Biochemist: The target is UDP-glucose 4-epimerase from Burkholderia, with this sequence: MTISGELNEADWTVAIETVGVATGGYRCRVHVTVRSPDCRCEHVFPHHRVFATEREAALEGLRSGMTWVEMKKSDTFTY

The starting antibody Fv, numbered sequentially along its heavy (HC) and light (LC) chains, is: VH: QVQLVESGGGVVQPGGSLRLSCAASGFTFSNYDMHWVRQVPGKGLEWVAIILSYRSFAYYADSVQGRFTISRDNSKKTLFLRMNSLRAEDTAVYYCAKEGDDTPDFDYWGQGTLVTVSS VL: DIQMTQSPSTLSASVGDRVTITCRASQGISDYLAWYQQKPGKAPKLLIYKASTLQSGVPSRFSGSGSGTEFTLTITSLQPEDFATYYCQQHKSTPTFGQGTKVEIK

Modelled complex:
């Protein structure tokens, strides 16, 4: 797994893998790890857009991953 | 007036560690992504690392990944580079660089600090 | 990584000459290119960004052109203070620099 950048917190990690596309531009894959007493869960999902620069892909991937964590923490821990 | 002043360079043996600092003034430090760029004496420039203003997200050149850590203290307007497991090829002048307002190019640079890794 | 290749590596010129430095990218980088000037013992100084936009305070004898893979820096009337090394740099991906072009007095 090629990692272009990451943000680590005590209970989660978001790592962004950027991939150049044949026609120019960049996509990203978002790797999220959530650590809880019940699991160490890993989720991987693509961002649908092709971005002009690698950095744009990384930033939007990071924002998407953090949004995902926020939603899952609200759903998972609001019982 | 934008100013960037590096410090912490010196002579160290292979496998050693150093921490570089960059004092920033003349701009709102917390709003800007910051970089380290190095130059081997008499040779070209190599980008080393970036730390974003956004959540302090960081990434590194492959040549330093796992050995160097970029960090920032926004309250002290200071950028850092902790260098571990130093090698001879890390010998260089290290520059602190500010990103521009509109594009991610380096509109201001410090004068650099020399790191020499020798046995 | 995107490789940046400059030519020539060294250029000898006289005051008043028109000089042109070329930078080639290993893949298309649109206009995500900057030019820097560096004098001995000094940090690089930004001259041009977005391939052709002159940084504030840079003399108008400097100009940049190109897009995609081929870019040029032109100095239309070389002055004594222009003898320096010039670097191109792309920011479409992980930043990389050309190897530099040293402009020397003839």
């Amino acid at each position: 797994m090629t990692i272009s950048g990451e943000l680590n917190e005590a209970d989660w990690t978001v790592a962004i893998e950027t991939v150049g596309v044949a026609t120019g531009g960049y996509r990203c894959r978002v790797h999220v790890t959530v650590r809880s007493p019940d699991c160490r869960c890993e989720h991987v999902f693509p961002h649908h857009r092709v971005f002009a620069t690698e950095r744009e892909a990384a930033l939007e991937g990071l924002r998407s991953g953090m949004t995902w964590v926020e939603m899952k923490k609200s759903d998972t821990f609001t019982y | 007036q934008v100013q960037l002043v590096e410090s912490g360079g010196g002579v160290v043996q292979p496998g050693g560690s150093l921490r570089l600092s960059c004092a920033a003034s003349g701009f709102t430090f917390s709003n800007y992504d910051m970089h380290w760029v190095r130059q081997v004496p008499g040779k070209g420039l190599e980008w080393v690392a970036i730390i974003l203003s956004y959540r302090s997200f960081a990434y590194y050149a492959d040549s330093v990944q796992g050995r160097f850590t970029i960090s920032r203290d926004n309250s002290k307007k200071t950028l850092f580079l902790r260098m571990n497991s130093l090698r001879a090829e890390d010998t260089a002048v290290y520059y602190c660089a500010k990103e521009g307002d509109d594009t991610p190019d380096f509109d201001y640079w410090g004068q650099g600090t020399l790191v020499t890794v020798s046995s | 990584d995107i490789q940046m290749t400059q030519s020539p590596s060294t250029l000898s010129a006289s005051v008043g000459d028109r000089v042109t430095i070329t930078c080639r990218a290993s893949q298309g980088i649109s206009d995500y290119l900057a030019w820097y000037q560096q004098k001995p013992g000094k940090a690089p100084k930004l001259l041009i960004y977005k391939a052709s936009t002159l940084q504030s305070g840079v003399p108008s004898r400097f100009s940049g052109s190109g897009s995609g893979t081929e870019f040029t820096l032109t100095i239309t009337s070389l002055q004594p203070e222009d003898f320096a090394t010039y670097y191109c740099q792309q920011h479409k991906s992980t930043p990389t620099f050309g190897q530099g072009t040293k402009v020397e007095i003839k």

Structural biologist: All structures and binding effects here are computed, and none has been tested experimentally.

Biochemist: HC Glu99, in CDR-H3, forms a salt bridge with target Arg55. Does the HC p.Glu99Tyr variant show enhanced affinity over the starting design?

Structural biologist: No, predicted affinity is greatly diminished, and no reliable pose emerges. Tyrosine probably fails by replacing the arginine's charge partner with a bulky neutral ring.

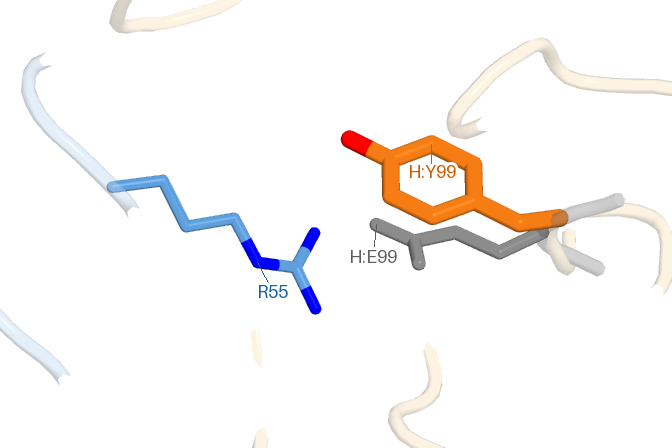
HC p.Glu99Tyr near target Arg55, overlaid on the earlier pose, with the old side chain gray, the new one orange and the target blue. Only one of the repeated predictions is pictured each time, with dashes for its possible hydrogen bonds; the text follows the consensus of the predictions, so the two can differ.

Biochemist: HC Phe57, in CDR-H2, rests against target Gly5, Glu6 and Leu7 on a strand and Leu62 on a helix. Is HC p.Phe57Ala favourable or unfavourable?

Structural biologist: Unfavourable for predicted binding, and the pose becomes uncertain. A methyl group presumably cannot cover the largely nonpolar patch beneath the ring.

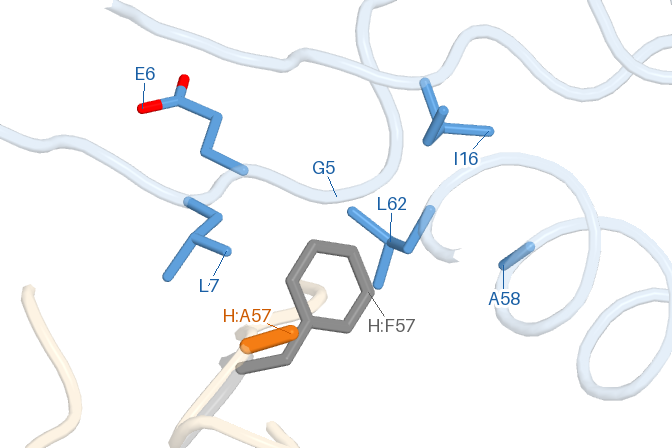
HC p.Phe57Ala with target Gly5, Glu6, Leu7 and Leu62.

Biochemist: LC Thr94, in CDR-L3, makes a backbone hydrogen bond to target Glu54. What does LC p.Thr94Ile do to affinity alongside HC p.Phe57Tyr and HC p.Glu99Pro?

Structural biologist: The combination sharply reduces predicted affinity and leaves no dependable pose. Proline cannot keep the salt bridge to target Arg55, a plausible cause, but the three effects cannot be separated.

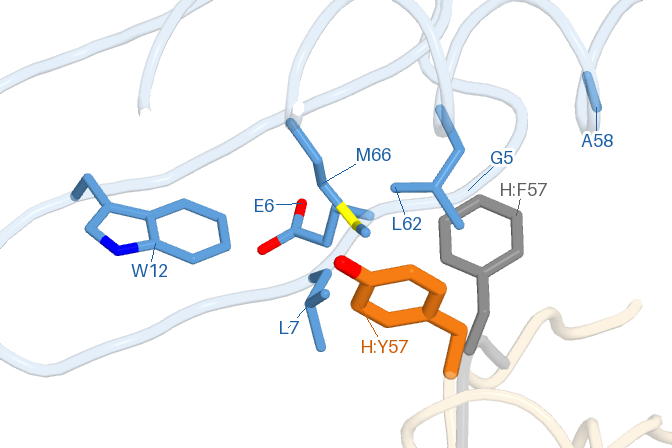
HC p.Phe57Tyr, overlaid on the earlier pose, with target Leu7, Trp12, Leu62 and Met66.

Biochemist: HC Arg55, in CDR-H2, leans on target Met66, while HC Pro104, in CDR-H3, grazes target Arg55. Do HC p.Arg55Phe, HC p.Phe57Met and HC p.Pro104Arg together improve complementarity?

Structural biologist: No, modelled binding worsens greatly, with no trustworthy pose. Placing an arginine near target Arg55 may cause repulsion, though either of the other changes could be responsible.

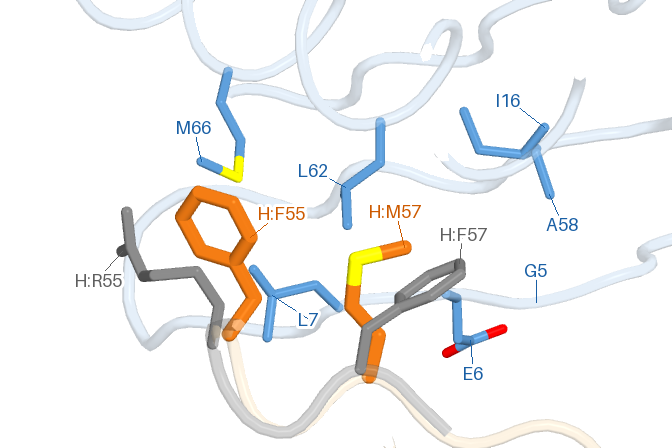
HC p.Phe57Met and HC p.Arg55Phe, overlaid on the earlier pose, with target Leu7, Leu62 and Met66.

Biochemist: Tell me whether HC p.Phe57Lys, replacing the ring against target Leu7 and Leu62, affects binding.

Structural biologist: It seems to: predicted binding weakens severely, and the binder cannot be placed with confidence. Burying a charge among leucines is probably costly, even with target Glu6 nearby.

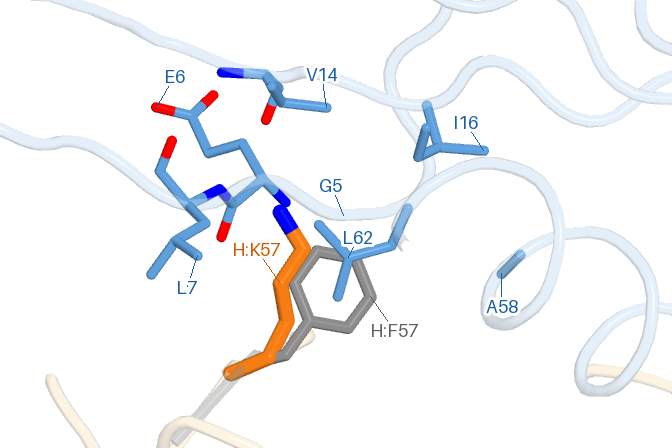
HC p.Phe57Lys, overlaid on the earlier pose, with target Glu6, Leu7, Ile16 and Leu62.

Biochemist: HC Tyr54, in CDR-H2, lies against target Leu62 and Arg63. What is the net effect of HC p.Tyr54Gly?

Structural biologist: A large net loss in predicted binding, without a reliable pose. Glycine offers the helix no side chain and may also loosen the binder's loop.

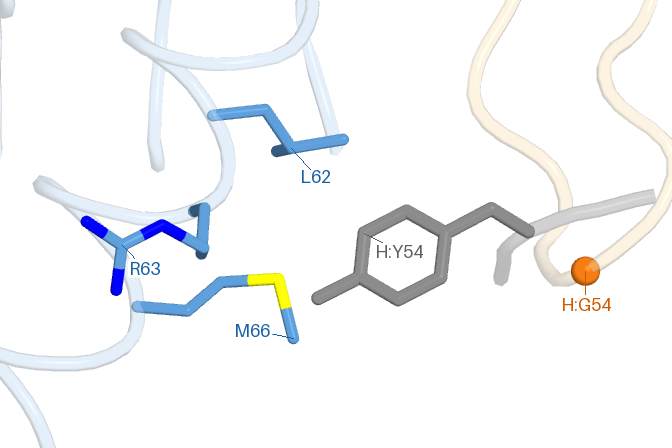
HC p.Tyr54Gly with target Leu62, Arg63 and Met66.

Biochemist: HC Tyr59, in CDR-H2, only brushes target Ser4, Gly5 and Arg55. Does HC p.Tyr59Ser enhance affinity?

Structural biologist: Yes, predicted affinity is greatly enhanced, so this variant becomes the parent. The serine hydrogen-bonds to the backbone of target Ser4. HC Arg55 now reaches target Leu7, HC Phe57 reaches target Ile3, and LC Lys92 bonds to the backbone of target Ala52. In this setting, a small polar residue may let the surfaces settle closer.

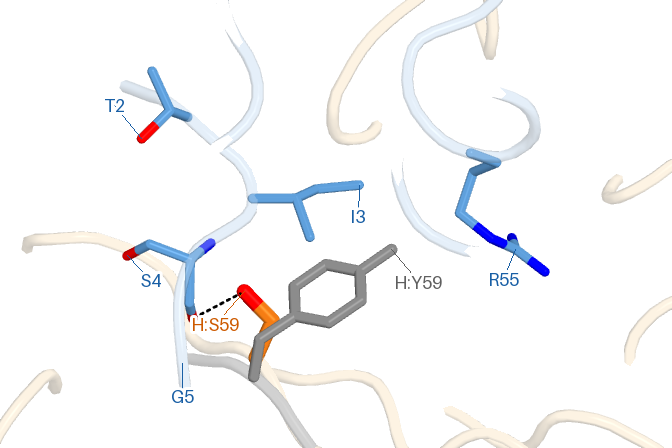
HC p.Tyr59Ser with target Ile3, Ser4, Gly5 and Arg55.

Biochemist: In this parent, HC Leu52 of CDR-H2 skims target Arg55 and Leu62, and HC Tyr54 covers target Leu59, Leu62, Arg63 and Met66. HC Phe57 extends to target Ile3 and Ile16. Is combining HC p.Leu52Asp, HC p.Tyr54Phe and HC p.Phe57Pro favourable or unfavourable?

Structural biologist: Strongly unfavourable in the prediction, with no credible pose. Proline removes the ring and restricts the backbone, while aspartate brings charge near a leucine. Either could hurt, so HC Phe54 cannot be judged separately.

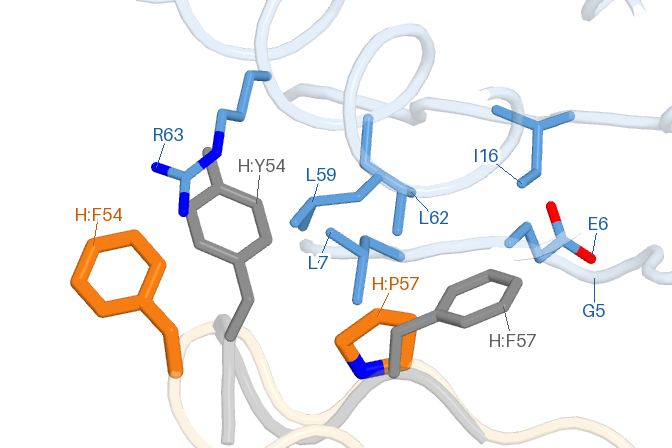
HC p.Phe57Pro and HC p.Tyr54Phe, overlaid on the earlier pose, with target Leu7, Leu59, Leu62 and Arg63.

Biochemist: What does HC p.Phe57Ile do to affinity, given the ring's contacts with target Ile3, Leu7, Ile16 and Leu62?

Structural biologist: It reduces predicted affinity drastically, and the pose is again uncertain. Hydrophobicity alone seems insufficient: a short, branched side chain probably cannot span strand and helix as a flat ring does.

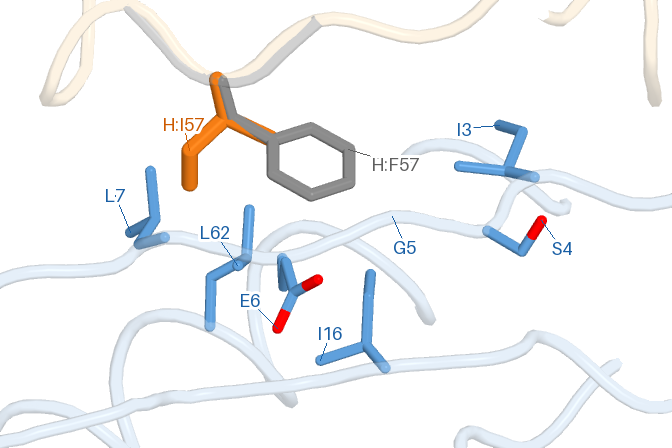
HC p.Phe57Ile, overlaid on the earlier pose, with target Ile3, Leu7, Ile16 and Leu62.

Biochemist: LC Thr94 now touches target Met1, besides making its backbone bond to target Glu54. Does LC p.Thr94Leu improve complementarity?

Structural biologist: Yes, modelled binding improves, and this becomes the parent. Leucine keeps both interactions and adds target Ile3. Its longer nonpolar side chain likely suits the greasy residues at the target's N-terminus.

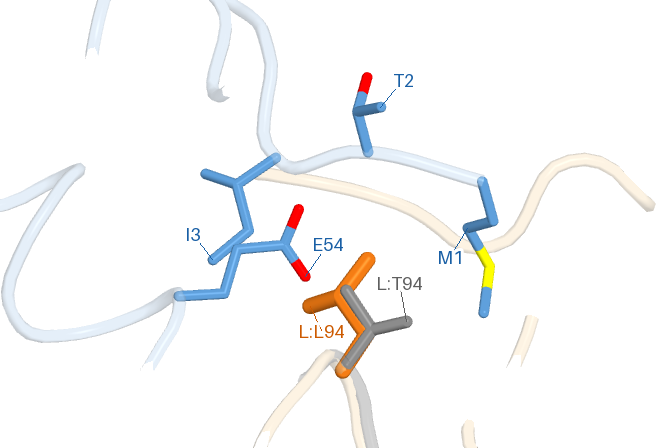
LC p.Thr94Leu with target Met1, Ile3 and Glu54.

Biochemist: Next door, LC Ser93 makes only glancing contact with target Tyr26 and Glu54. Does LC p.Ser93Thr affect binding?

Structural biologist: It seems to: predicted binding weakens greatly. Threonine presses against target Tyr26, and LC Lys92 loses its hydrogen bond to the backbone of target Ala52. The added branch may nudge the loop out of position.

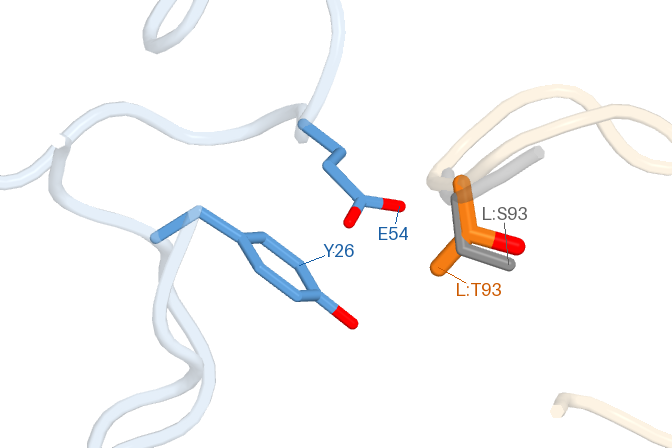
LC p.Ser93Thr with target Tyr26 and Glu54.

Biochemist: What is the net effect of HC p.Phe57Ile, HC p.Ser59Phe and LC p.Ser93Ala, which replace the spanning ring, the partner of target Ser4 and that lightly touching serine?

Structural biologist: A large net loss in computed binding. HC Ile57 retains only target Leu7 and Leu62. HC Phe59 trades the hydrogen bond for contact with target Ile3, Gly5 and Ala58, and LC Ala93 meets target Glu54. Elsewhere, HC Ile50 loses target Arg55, HC Tyr54 loses target Leu62, and HC Asp62 loses target Met1. The isoleucine is a likely contributor, given its earlier result alone.

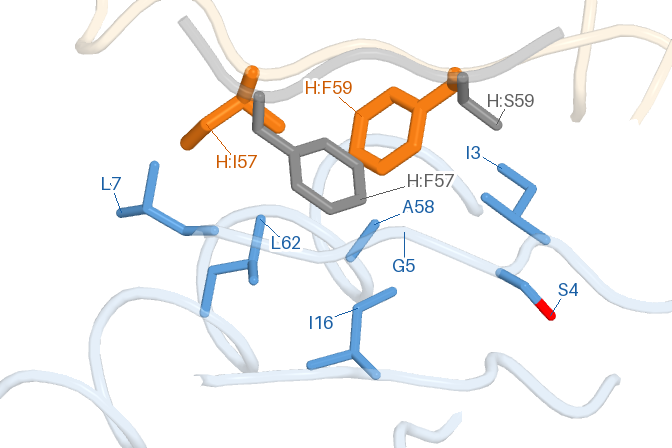
HC p.Phe57Ile and HC p.Ser59Phe with target Ile3, Gly5, Leu7, Ala58 and Leu62.

Biochemist: HC Leu52 still only skims target Arg55 and Leu62. Does HC p.Leu52Phe enhance affinity over the parent?

Structural biologist: No, predicted affinity is much diminished. The ring contacts target Arg55 and Leu59, but the binder shifts. HC Ile50 comes away from target Arg55, HC Phe57 from target Ile3, and HC Asp62 from target Met1. The extra bulk appears to act as a wedge.

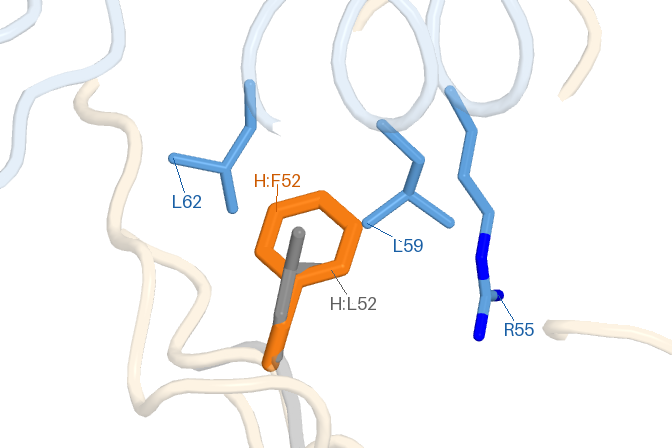
HC p.Leu52Phe with target Arg55, Leu59 and Leu62.

Biochemist: HC Ser59 bonds to target Ser4, HC Glu99 pairs with target Arg55, and HC Pro104 grazes that arginine. Are HC p.Ser59Tyr, HC p.Glu99Asp and HC p.Pro104Ser jointly favourable or unfavourable?

Structural biologist: Favourable for predicted binding, and all three pass into the new parent. HC Asp99 keeps the salt bridge, HC Ser104 adds a hydrogen bond to target Arg55, and HC Asp33 gains packing against it. The restored HC Tyr59 rests on target Ile3, while HC Phe57 loses that contact and LC Leu94 loses its backbone bond to target Glu54. A better polar cradle for the arginine may outweigh those losses, but no substitution can be credited alone.

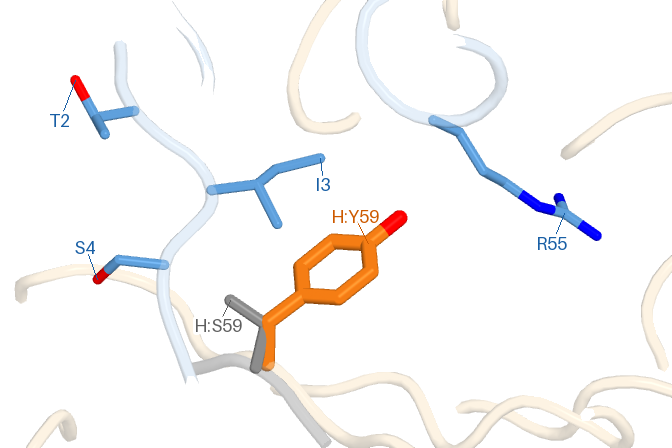
HC p.Ser59Tyr with target Thr2, Ile3, Ser4 and Arg55.

Biochemist: LC His91, in CDR-L3, scarcely reaches target Thr53. What does LC p.His91Asp do to affinity?

Structural biologist: It leaves predicted affinity about the same, so the parent stays. Aspartate is just as peripheral, and packing against target Arg55 passes from HC Asp33 to HC Leu52. The new charge probably lies too far from a partner to matter.

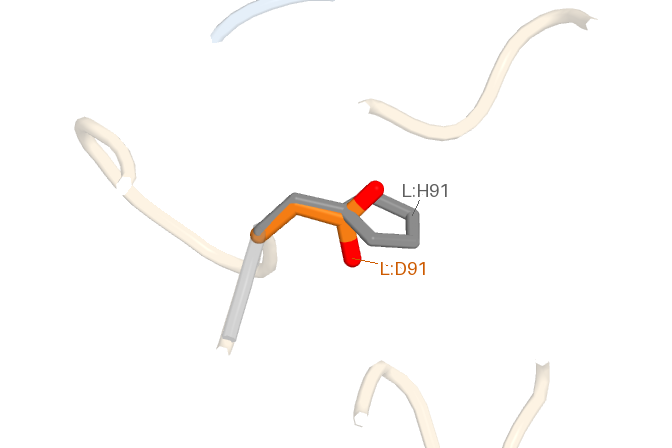
LC p.His91Asp, with no target residue close enough to be drawn.

Biochemist: LC Ser93 still brushes target Tyr26 and Glu54. Does LC p.Ser93Gly improve complementarity?

Structural biologist: No, modelled binding is essentially unchanged, and the parent is kept. Glycine makes the same faint contacts, suggesting that this position needs little side chain but has little room for a branch.

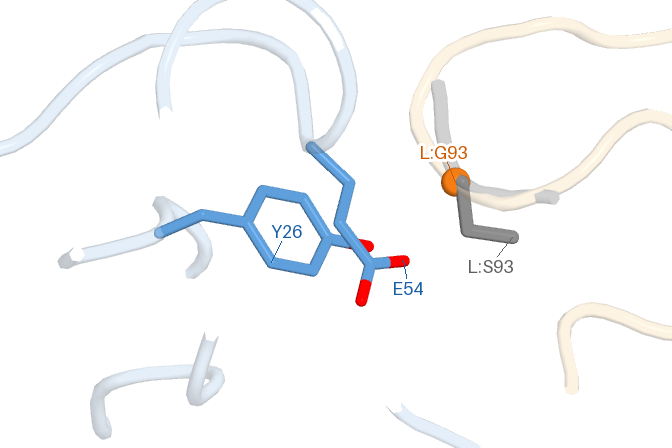
LC p.Ser93Gly with target Tyr26 and Glu54.

Biochemist: Which design is best overall?

Structural biologist: The current parent, which has a confidently modelled interface and is predicted to bind far better than the start. It carries HC p.Glu99Asp, HC p.Pro104Ser and LC p.Thr94Leu, with HC position 59 back at tyrosine: VH: QVQLVESGGGVVQPGGSLRLSCAASGFTFSNYDMHWVRQVPGKGLEWVAIILSYRSFAYYADSVQGRFTISRDNSKKTLFLRMNSLRAEDTAVYYCAKDGDDTSDFDYWGQGTLVTVSS VL: DIQMTQSPSTLSASVGDRVTITCRASQGISDYLAWYQQKPGKAPKLLIYKASTLQSGVPSRFSGSGSGTEFTLTITSLQPEDFATYYCQQHKSLPTFGQGTKVEIK

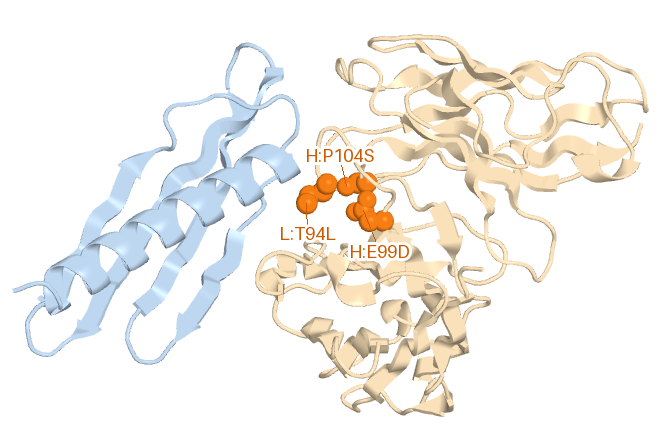
The final complex, with the target pale blue, the binder pale orange and side chains that differ from the start as orange spheres.

Biochemist: What does this target want from a binder?

Structural biologist: The predictions favour an acidic, polar cradle for target Arg55, here salt bridges from HC Asp33 and Asp99 and a hydrogen bond from HC Ser104. They also favour aromatic cover beside it, with HC Phe57 spanning target Leu7, Ile16 and Leu62, and HC Tyr54 lying on target Leu59, Leu62 and Arg63. HC Arg55 adds contact with target Leu7 and Met66 and a salt bridge to target Glu70.

On the light chain, the models favour a nonpolar LC Leu94 against target Ile3. LC Lys92 hydrogen-bonds to the backbone of target Gly24, Ala52 and Glu54, and LC Tyr32 rests on target Ala52 and Thr53, though neither binder residue is varied here. HC position 59 can take serine or tyrosine, depending on its surroundings.

The predictions argue against losing the acid at HC position 99, stripping the side chain from HC Tyr54, or making HC Phe57 small, branched or charged. They also discourage extra bulk at HC Leu52 and LC Ser93, where a closer local contact comes at the expense of contacts elsewhere.